The target is antibiotic biosynthesis monooxygenase from Vibrio.

Target sequence: MTTLYVTAGLVLSSERPRQEVLAAMRQLTQATLTEPGCVSFEFLAHHADPSRFTLWERWDSEAALDAHYHKAHTRAYLSQGWTRIESLHKHYSLTSPEA

Starting nanobody, numbered sequentially and not by an antibody scheme: QVQLVESGGGLVQAGGSLRLSCAASGYTDFILEMGWFRQAPGKEREGVAAMSASGSSTLYADSVKGRFTISRDKGKNTVYLQMDSLKPEDTATYYCAAEIISREMRLEDQWGQGTQVTVSS

Co-folded model of the target and the binder:
């Protein structure tokens, strides 16, 4: 079993108020943490820039991440265009056989 | 963001085989699913086969089950469509498609330009 790590650098791009974006992020987090194979899923606000966020994710497998992108809550969130991606990377731990 | 290039189409006799390839380039970490659609003249475009990014899930149109196989190389962003036992009704333009997450964090489809498959009787 190989844990998959995902990091995303995000910046606000919606014309909607920041508090609505934060509510959407919290709602997605709540739903995502119930998914089989989700180890962790957390939006982090940047200390010095309120328009920027880092999303940290850990998944039991690539298949779990695939399933996540097909969940209704994920697709509903993505349909709104709340943020723009500055970076997105998938990682394995250095101790993983995939490394 | 993602460019898709198909290859492998051509003219083949009924009962023959072809293998289509679709190479994805650009920012490929955003690809969620890749697959094949086809469109014959005067008909609507229809799904043929699809595969999730990890390869854990596949889907086939009923009309091609048992004859066509979608696959991909792990570590490469190339998907293949092995087409066996071809019939004249498989004649169509075949399009590679990918579902991606755009830089605006939206689900979008990307399409190749298409490759012609012609099956003669």
């Amino acid at each position: 079993m190989t844990t998959l790590y995902v990091t995303a650098g995000l910046v606000l791009s919606s014309e909607r108020p920041r508090q609505e974006v934060l509510a959407a992020m919290r709602q997605l987090t709540q739903a995502t943490l119930t998914e089989p194979g989700c180890v962790s899923f957390e939006f982090l606000a940047h200390h010095a820039d309120p328009s920027r966020f880092t999303l940290w994710e850990r998944w039991d497998s690539e298949a779990a991440l695939d399933a996540h992108y097909h969940k209704a809550h994920t697709r509903a969130y993505l349909s709104q265009g709340w943020t723009r991606i500055e970076s997105l990377h998938k990682h394995y731990s250095l101790t993983s056989p995939e490394a | 963001q993602v460019q898709l290039v198909e290859s492998g189409g051509g003219l083949v006799q009924a009962g023959g085989s072809l293998r289509l390839s679709c190479a994805a380039s650009g920012y490929t970490d955003f690809i969620l699913e890749m697959g094949w659609f086809r469109q014959a003249p005067g008909k609507e475009r229809e799904g043929v086969a699809a595969m999730s990014a990890s390869g854990s899930s596949t889907l086939y149109a009923d009309s091609v089950k048992g004859r066509f196989t979608i696959s991909r190389d792990k570590g490469k962003n190339t998907v293949y469509l092995q087409m066996d036992s071809l019939k004249p009704e498989d004649t169509a333009t075949y399009y590679c498609a990918a579902e991606i997450i755009s830089r605006e964090m939206r689900l979008e489809d990307q399409w190749g330009q298409g490759t012609q498959v012609t099956v003669s009787s």

Nothing here was measured in a lab: every structure and every outcome is a computer prediction.

## Variant 1: L32Y/G55K

L32Y/G55K greatly weakened predicted binding to the target. In the starting nanobody, L32 in the CDR1 loop rested against target Y69, and G55 in CDR2 just grazed target D66. The variant could not be placed on the target reliably. Both new side chains were larger, so crowding is a plausible cause, though neither edit was tested alone. The starting design remained the incumbent, the best design so far.

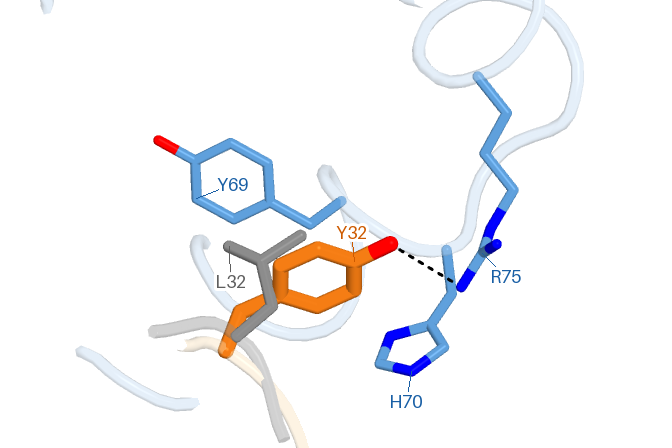
L32Y near target Y69, H70 and R75, with the old side chain in gray, the new one in orange and target residues in blue. Only one of the repeated predictions is pictured each time, with dashes for its possible hydrogen bonds; some don't hold up in repeat predictions, and the text doesn't count them.

## Variant 2: S52T/R103M

The model suggested that S52T/R103M left affinity far higher than before. Binder T52 kept serine's hydrogen bond and packing with target D66. In CDR3, M103 gave up arginine's additional hydrogen bond to the backbone of target I85 but preserved the backbone-to-backbone one, which needs no particular side chain.

The new contacts appeared elsewhere: binder D29 settled against target H89 and K90 and hydrogen-bonded to the K90 backbone. The nanobody may have seated better overall, through either edit or both. This variant became the incumbent.

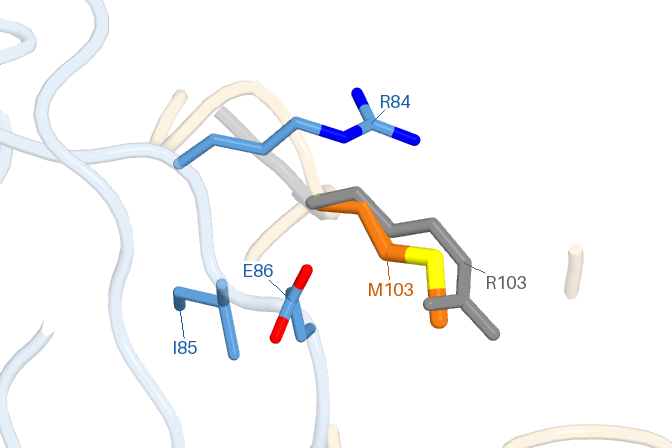
R103M beside target R84, I85 and E86.

## Variant 3: L32Q/S56N

The outcome of L32Q/S56N was a large loss of predicted binding. Binder L32 had leaned on target Y69, while S56 had touched target A63 and hydrogen-bonded to D66. No dependable complex emerged for the variant. A polar glutamine may be a poor substitute for leucine against an aromatic ring, and asparagine may not reproduce serine's short hydrogen bond.

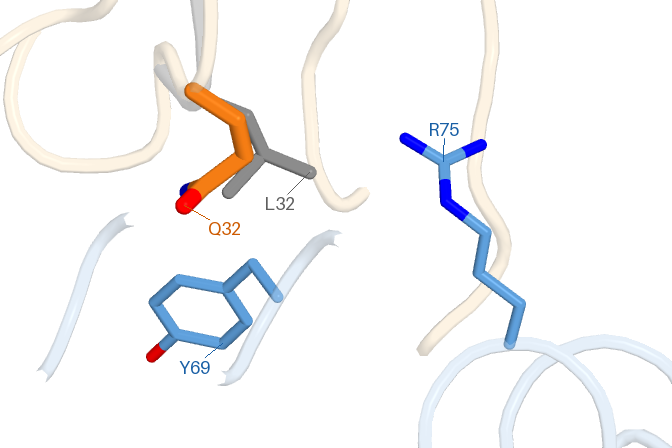
L32Q with target Y69 and R75.

## Variant 4: E99I/M103R

E99I/M103R was judged strongly destabilizing for modelled binding. In the incumbent, E99 formed a salt bridge with target R75, and M103 paired its backbone with target I85. The variant's placement was uncertain. Arginine at 103 had been compatible with a bound arrangement at the start, so suspicion falls on isoleucine, which cannot form a salt bridge. The reversion may have added to the cost.

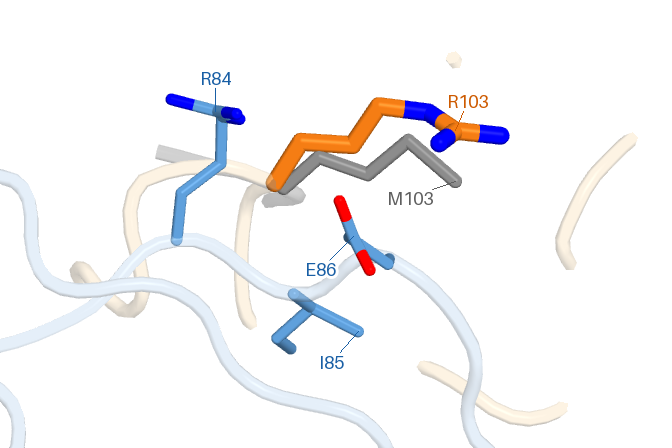
M103R alongside target R84, I85 and E86.

## Variant 5: E33T/A53W

E33T/A53W sharply weakened computed binding. Binder T33 made a hydrogen bond to target H70, which glutamate had only brushed. W53, for all its size, engaged target D66 and K90 as faintly as alanine had. Binder M105 gained contact with target R84, but D29 lost its hold on target H89 and K90. The local gains may have come at the cost of the wider fit.

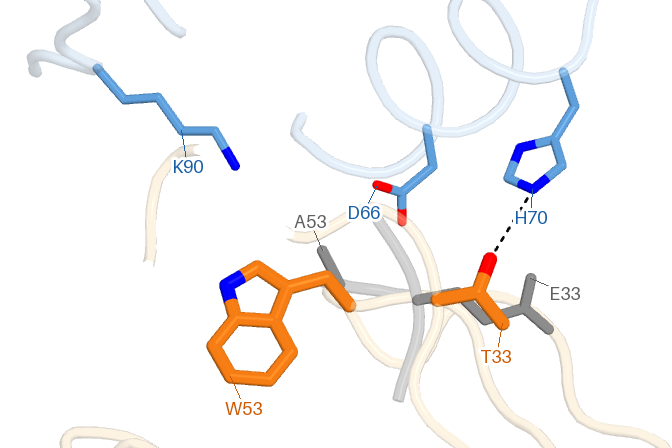
A53W and E33T among target D66, H70 and K90.

## Variant 6: L32A/S56A

The model put affinity after L32A/S56A far below the incumbent's. Alanine removed most of the binder side chain that met target Y69, as well as the S56 hydroxyl beside target D66. No trustworthy arrangement was found. Larger, more polar and smaller replacements for L32 had now all lost, which suggests that leucine fits well there, although each came with a second edit.

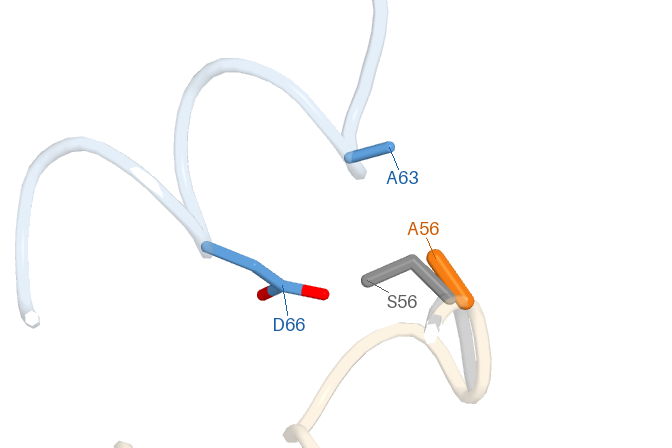
S56A next to target A63 and D66.

## Variant 7: F30S/G55D

F30S/G55D brought a large loss of predicted binding. Binder F30 had lain against target I85 and L88, a hydrophobic patch suited to a phenyl ring, whereas serine scarcely reached L88. Binder Y27 picked up packing and a hydrogen bond with that leucine, without rescuing the design. D55, like glycine, only skimmed target D66, but putting one acid near another may also have hurt.

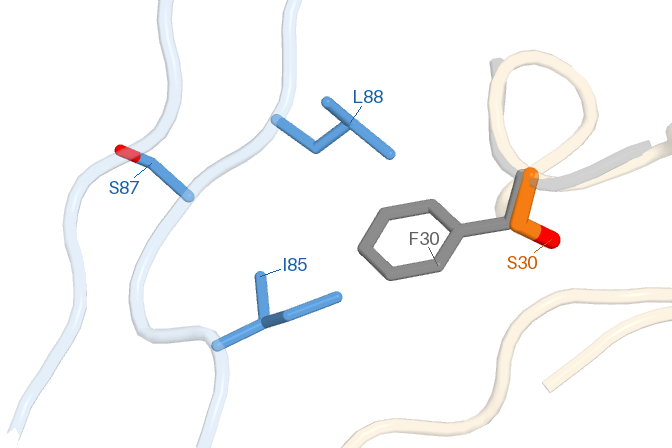
F30S by target I85, S87 and L88.

## Variant 8: D29W/F30V

For D29W/F30V, the computed verdict was strongly destabilizing. Binder W29 found no lasting partner, giving up aspartate's contacts with target H89 and K90. V30 still touched target L88 but exchanged I85 for Y69. Making position 29 bulky while shrinking position 30 appeared to loosen CDR1's grip on this target strand.

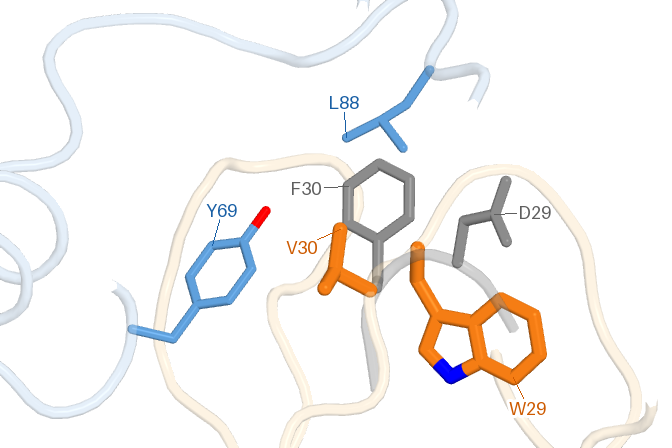
D29W and F30V with target Y69 and L88, the old binder superimposed on the new pose.

## Variant 9: S102G/E104N

S102G/E104N strengthened predicted binding. Binder position 102 stayed at the fringe of target I85, while N104 surrendered glutamate's salt bridge with target R84 and only brushed G81 and T83. Binder F30 gained target S87, M105 traded target T83 for L10, I101 lost its packing with target L78, and R106 came near the similarly charged target R16.

These contacts do not readily explain the gain. Glycine and asparagine both tolerate unusual backbone angles, so they may have eased a turn in CDR3. Both edits joined the incumbent.

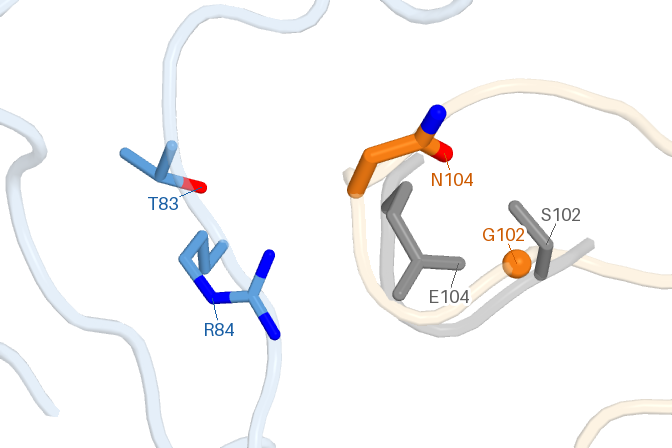
E104N and S102G near target T83 and R84.

## Variant 10: T52S/E99R

According to the model, T52S/E99R left affinity much lower than before, with no reliable bound arrangement. Serine at binder position 52 had already shown that it could hydrogen-bond to target D66, as threonine did. The charge reversal is the likelier problem, since it replaced the acidic partner of target R75 with another positive residue.

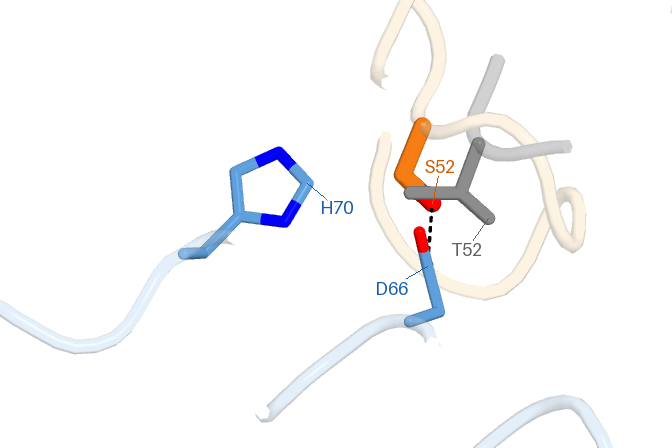
T52S beside target D66 and H70.

## Variant 11: I101P/M103Y

The result of I101P/M103Y was a steep drop in expected binding. Binder I101 had rested on target Y69, and M103 had shared a backbone hydrogen bond with target I85. The new complex was too uncertain to read contacts from. Proline restricts the backbone and could have distorted CDR3, while tyrosine's ring may have been hard to accommodate.

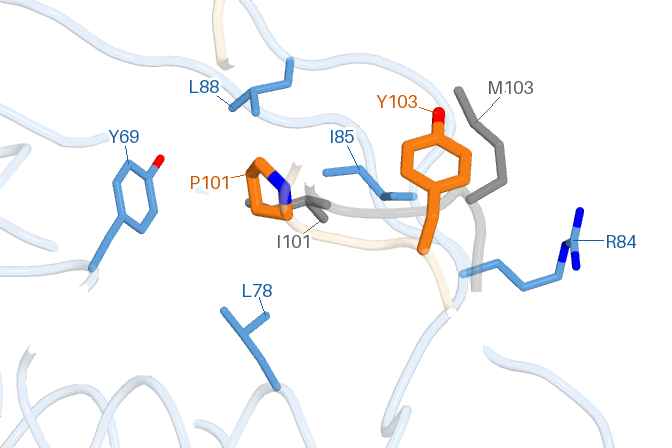
M103Y and I101P superimposed on the earlier design's pose, with target Y69, L78, R84, I85 and L88.

## Variant 12: T52S/I101L

T52S/I101L was predicted to be strongly destabilizing for binding. Binder S52 retained the contacts with target D66, while L101 shifted from target Y69 to L78 and I85. Binder M105 added target T83 and R84, but D29 came away from target H89 and K90. Even conservative swaps can apparently alter how a neighbouring loop sits.

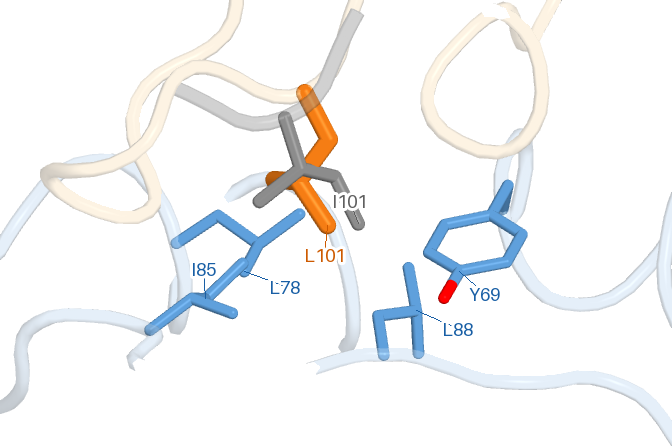
I101L among target Y69, L78, I85 and L88.

## Variant 13: G55D/G102A

G55D/G102A severely weakened modelled binding. The binder's glycines had made only glancing contact, G55 with target D66 and G102 with target I85, yet the variant had no convincing placement. Glycine may matter here for the loop shapes it allows. Repulsion between binder D55 and target D66 is another possibility, consistent with variant 7.

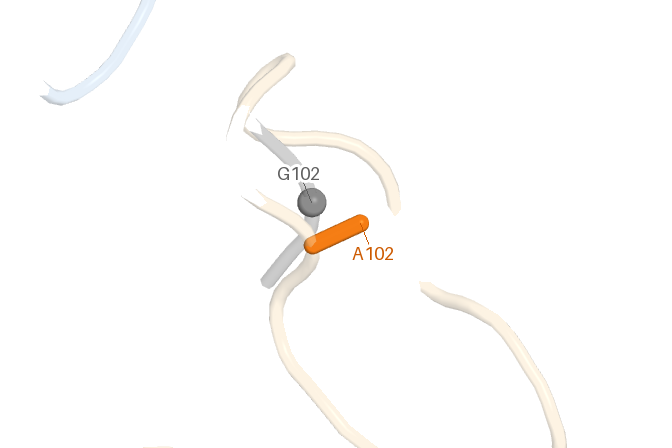
G102A, with no target residue close enough to be drawn.

## Variant 14: S56Y/R106Q

The model suggested that S56Y/R106Q left affinity far lower. Binder Y56 still met target A63 but lost serine's hydrogen bond to D66, probably because its hydroxyl sits much farther from the backbone. Q106 kept contact with target S79 and G81 and removed the charge conflict with R16, but lost arginine's packing and hydrogen bond with target Q80. Any relief from repulsion was apparently outweighed.

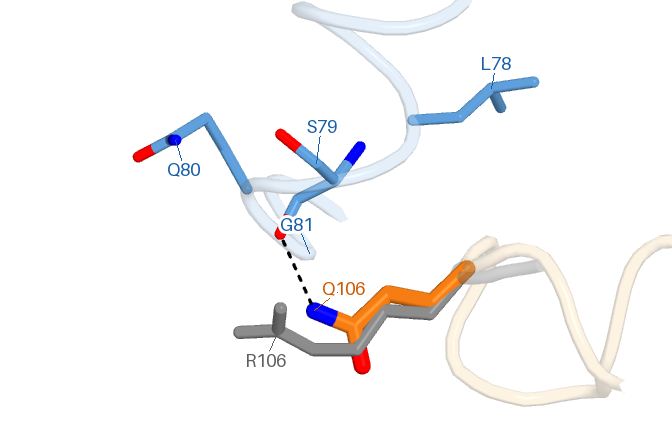
R106Q along target L78, S79, Q80 and G81.

## Variant 15: S54I/G102S

The outcome of S54I/G102S was a large loss of computed binding. Binder I54 pressed against target E62, A63 and D66, but lacked the side-chain and backbone hydrogen bonds that serine had made to D66. S102 remained marginal to target I85. Binder E33 and I101 gained packing with target H70 and L78 respectively, while D29 let go of target H89 and K90. Either the branched isoleucine or the loss of glycine could have disturbed the fit.

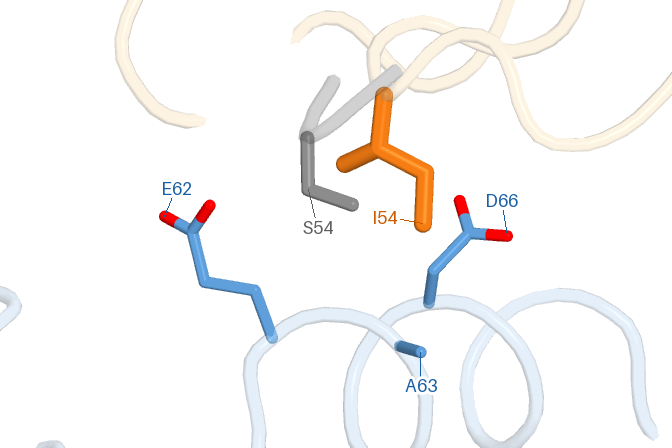
S54I with target E62, A63 and D66.

## Variant 16: D29E/T52W

The prediction for D29E/T52W was a strong destabilization of binding. Binder E29 reproduced aspartate's contacts with target H89 and K90. W52 spread across target D66, A67 and H70, hydrogen-bonding to H70 instead of D66. Binder M105 gained target T83 and R84, and R106 lost its packing with target Q80. The missing bond to D66 is a reasonable suspect, though the edits were not separated.

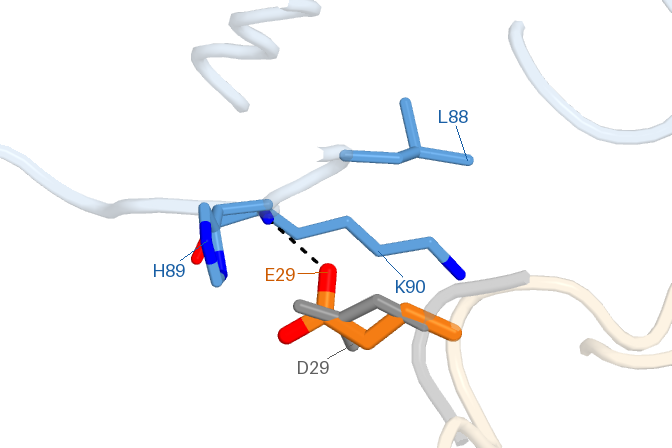
D29E beside target L88, H89 and K90.

## Variant 17: S54M/M105G

S54M/M105G strengthened predicted binding. Binder M54 lost serine's side-chain hydrogen bond to target D66 but kept the backbone one, and it packed against target L4, E62, D66 and K90. The backbones of binder A53 and S56 also bonded to D66, and D29 gained target L88. A flexible, unbranched methionine may fit where isoleucine did not.

Meanwhile, binder G105 gave up methionine's packing with target L10, L78 and I85, and L107 lost target R75. Glycine may have relaxed CDR3, or it may have been a cost that M54 covered. Both edits were carried into the incumbent.

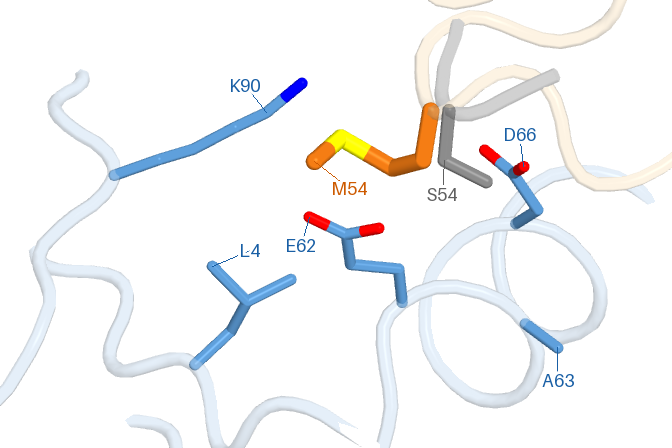
S54M among target L4, E62, A63, D66 and K90.

## Variant 18: E33Q/G105Y

Modelled affinity after E33Q/G105Y was far lower than before. Binder Q33 made firmer contact with target H70, and Y105 nestled among target L10, L55, Y77, L78 and I85, where glycine had hardly touched. Binder F30 added target V6 and Y69. However, binder D29 lost target L88 and H89, and its hydrogen bonding with K90 changed. Filling the hydrophobic pocket may have shifted the nanobody, but the contacts give no clear explanation. The incumbent stayed.

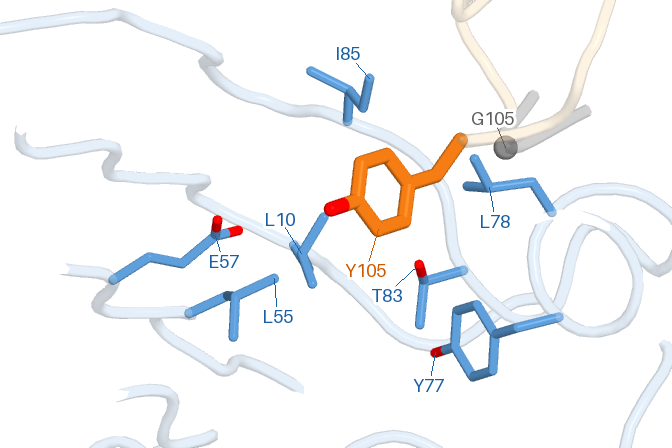
G105Y with target L10, L55, E57, Y77, L78, T83 and I85.

## What the predictions favor

The best design overall was variant 17, carrying S52T/S54M/S102G/R103M/E104N/M105G. Its interface was modelled with confidence, and its predicted binding was far better than the starting nanobody's.

Final sequence: QVQLVESGGGLVQAGGSLRLSCAASGYTDFILEMGWFRQAPGKEREGVAAMTAMGSSTLYADSVKGRFTISRDKGKNTVYLQMDSLKPEDTATYYCAAEIIGMNGRLEDQWGQGTQVTVSS

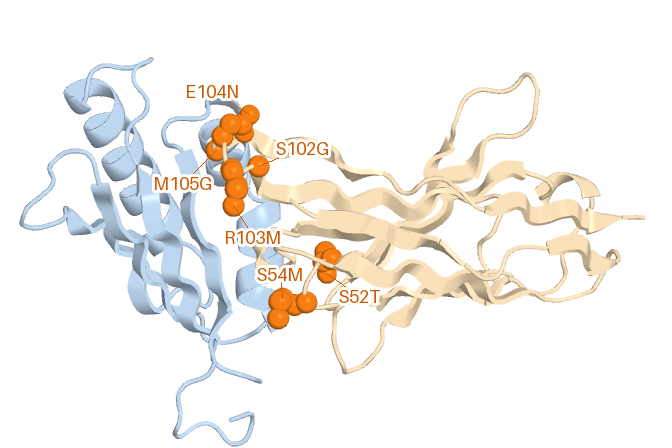
The whole final complex, with the target in pale blue, the binder in pale orange and side chains that differ from the start as orange spheres.

Because the edits came in pairs, preferences at single positions are inferences. Around target D66, the predictions favor a CDR2 rich in hydrogen bond donors: small hydroxyl side chains at binder T52 and S56, supported by the backbone at 53, 54 and 56. Methionine at 54 extends the packing to target L4 and K90, with glycine retained at 55.

In CDR1, they favor aspartate at 29 against target H89 and K90, phenylalanine at 30 over target I85 and L88, and leucine at 32 against target Y69. In CDR3, they favor an acid at 99 opposite target R75, isoleucine at 101 and leucine at 107 near target L78, and methionine at 103 with its backbone paired to target I85. Binder R106 reaches the backbone of target S79 and Q80, while G102, N104 and G105 may serve loop shape more than contact.

The changes to avoid, on these predictions, are removing the binder's charge at 99, putting bulky aromatics at 52, 53 or 56, placing an acid at 55, shrinking F30, replacing L32, and pulling D29 off its target strand. Extra packing, as with tyrosine at 105, is no guarantee of better predicted binding, so each new contact should be weighed against what moves elsewhere.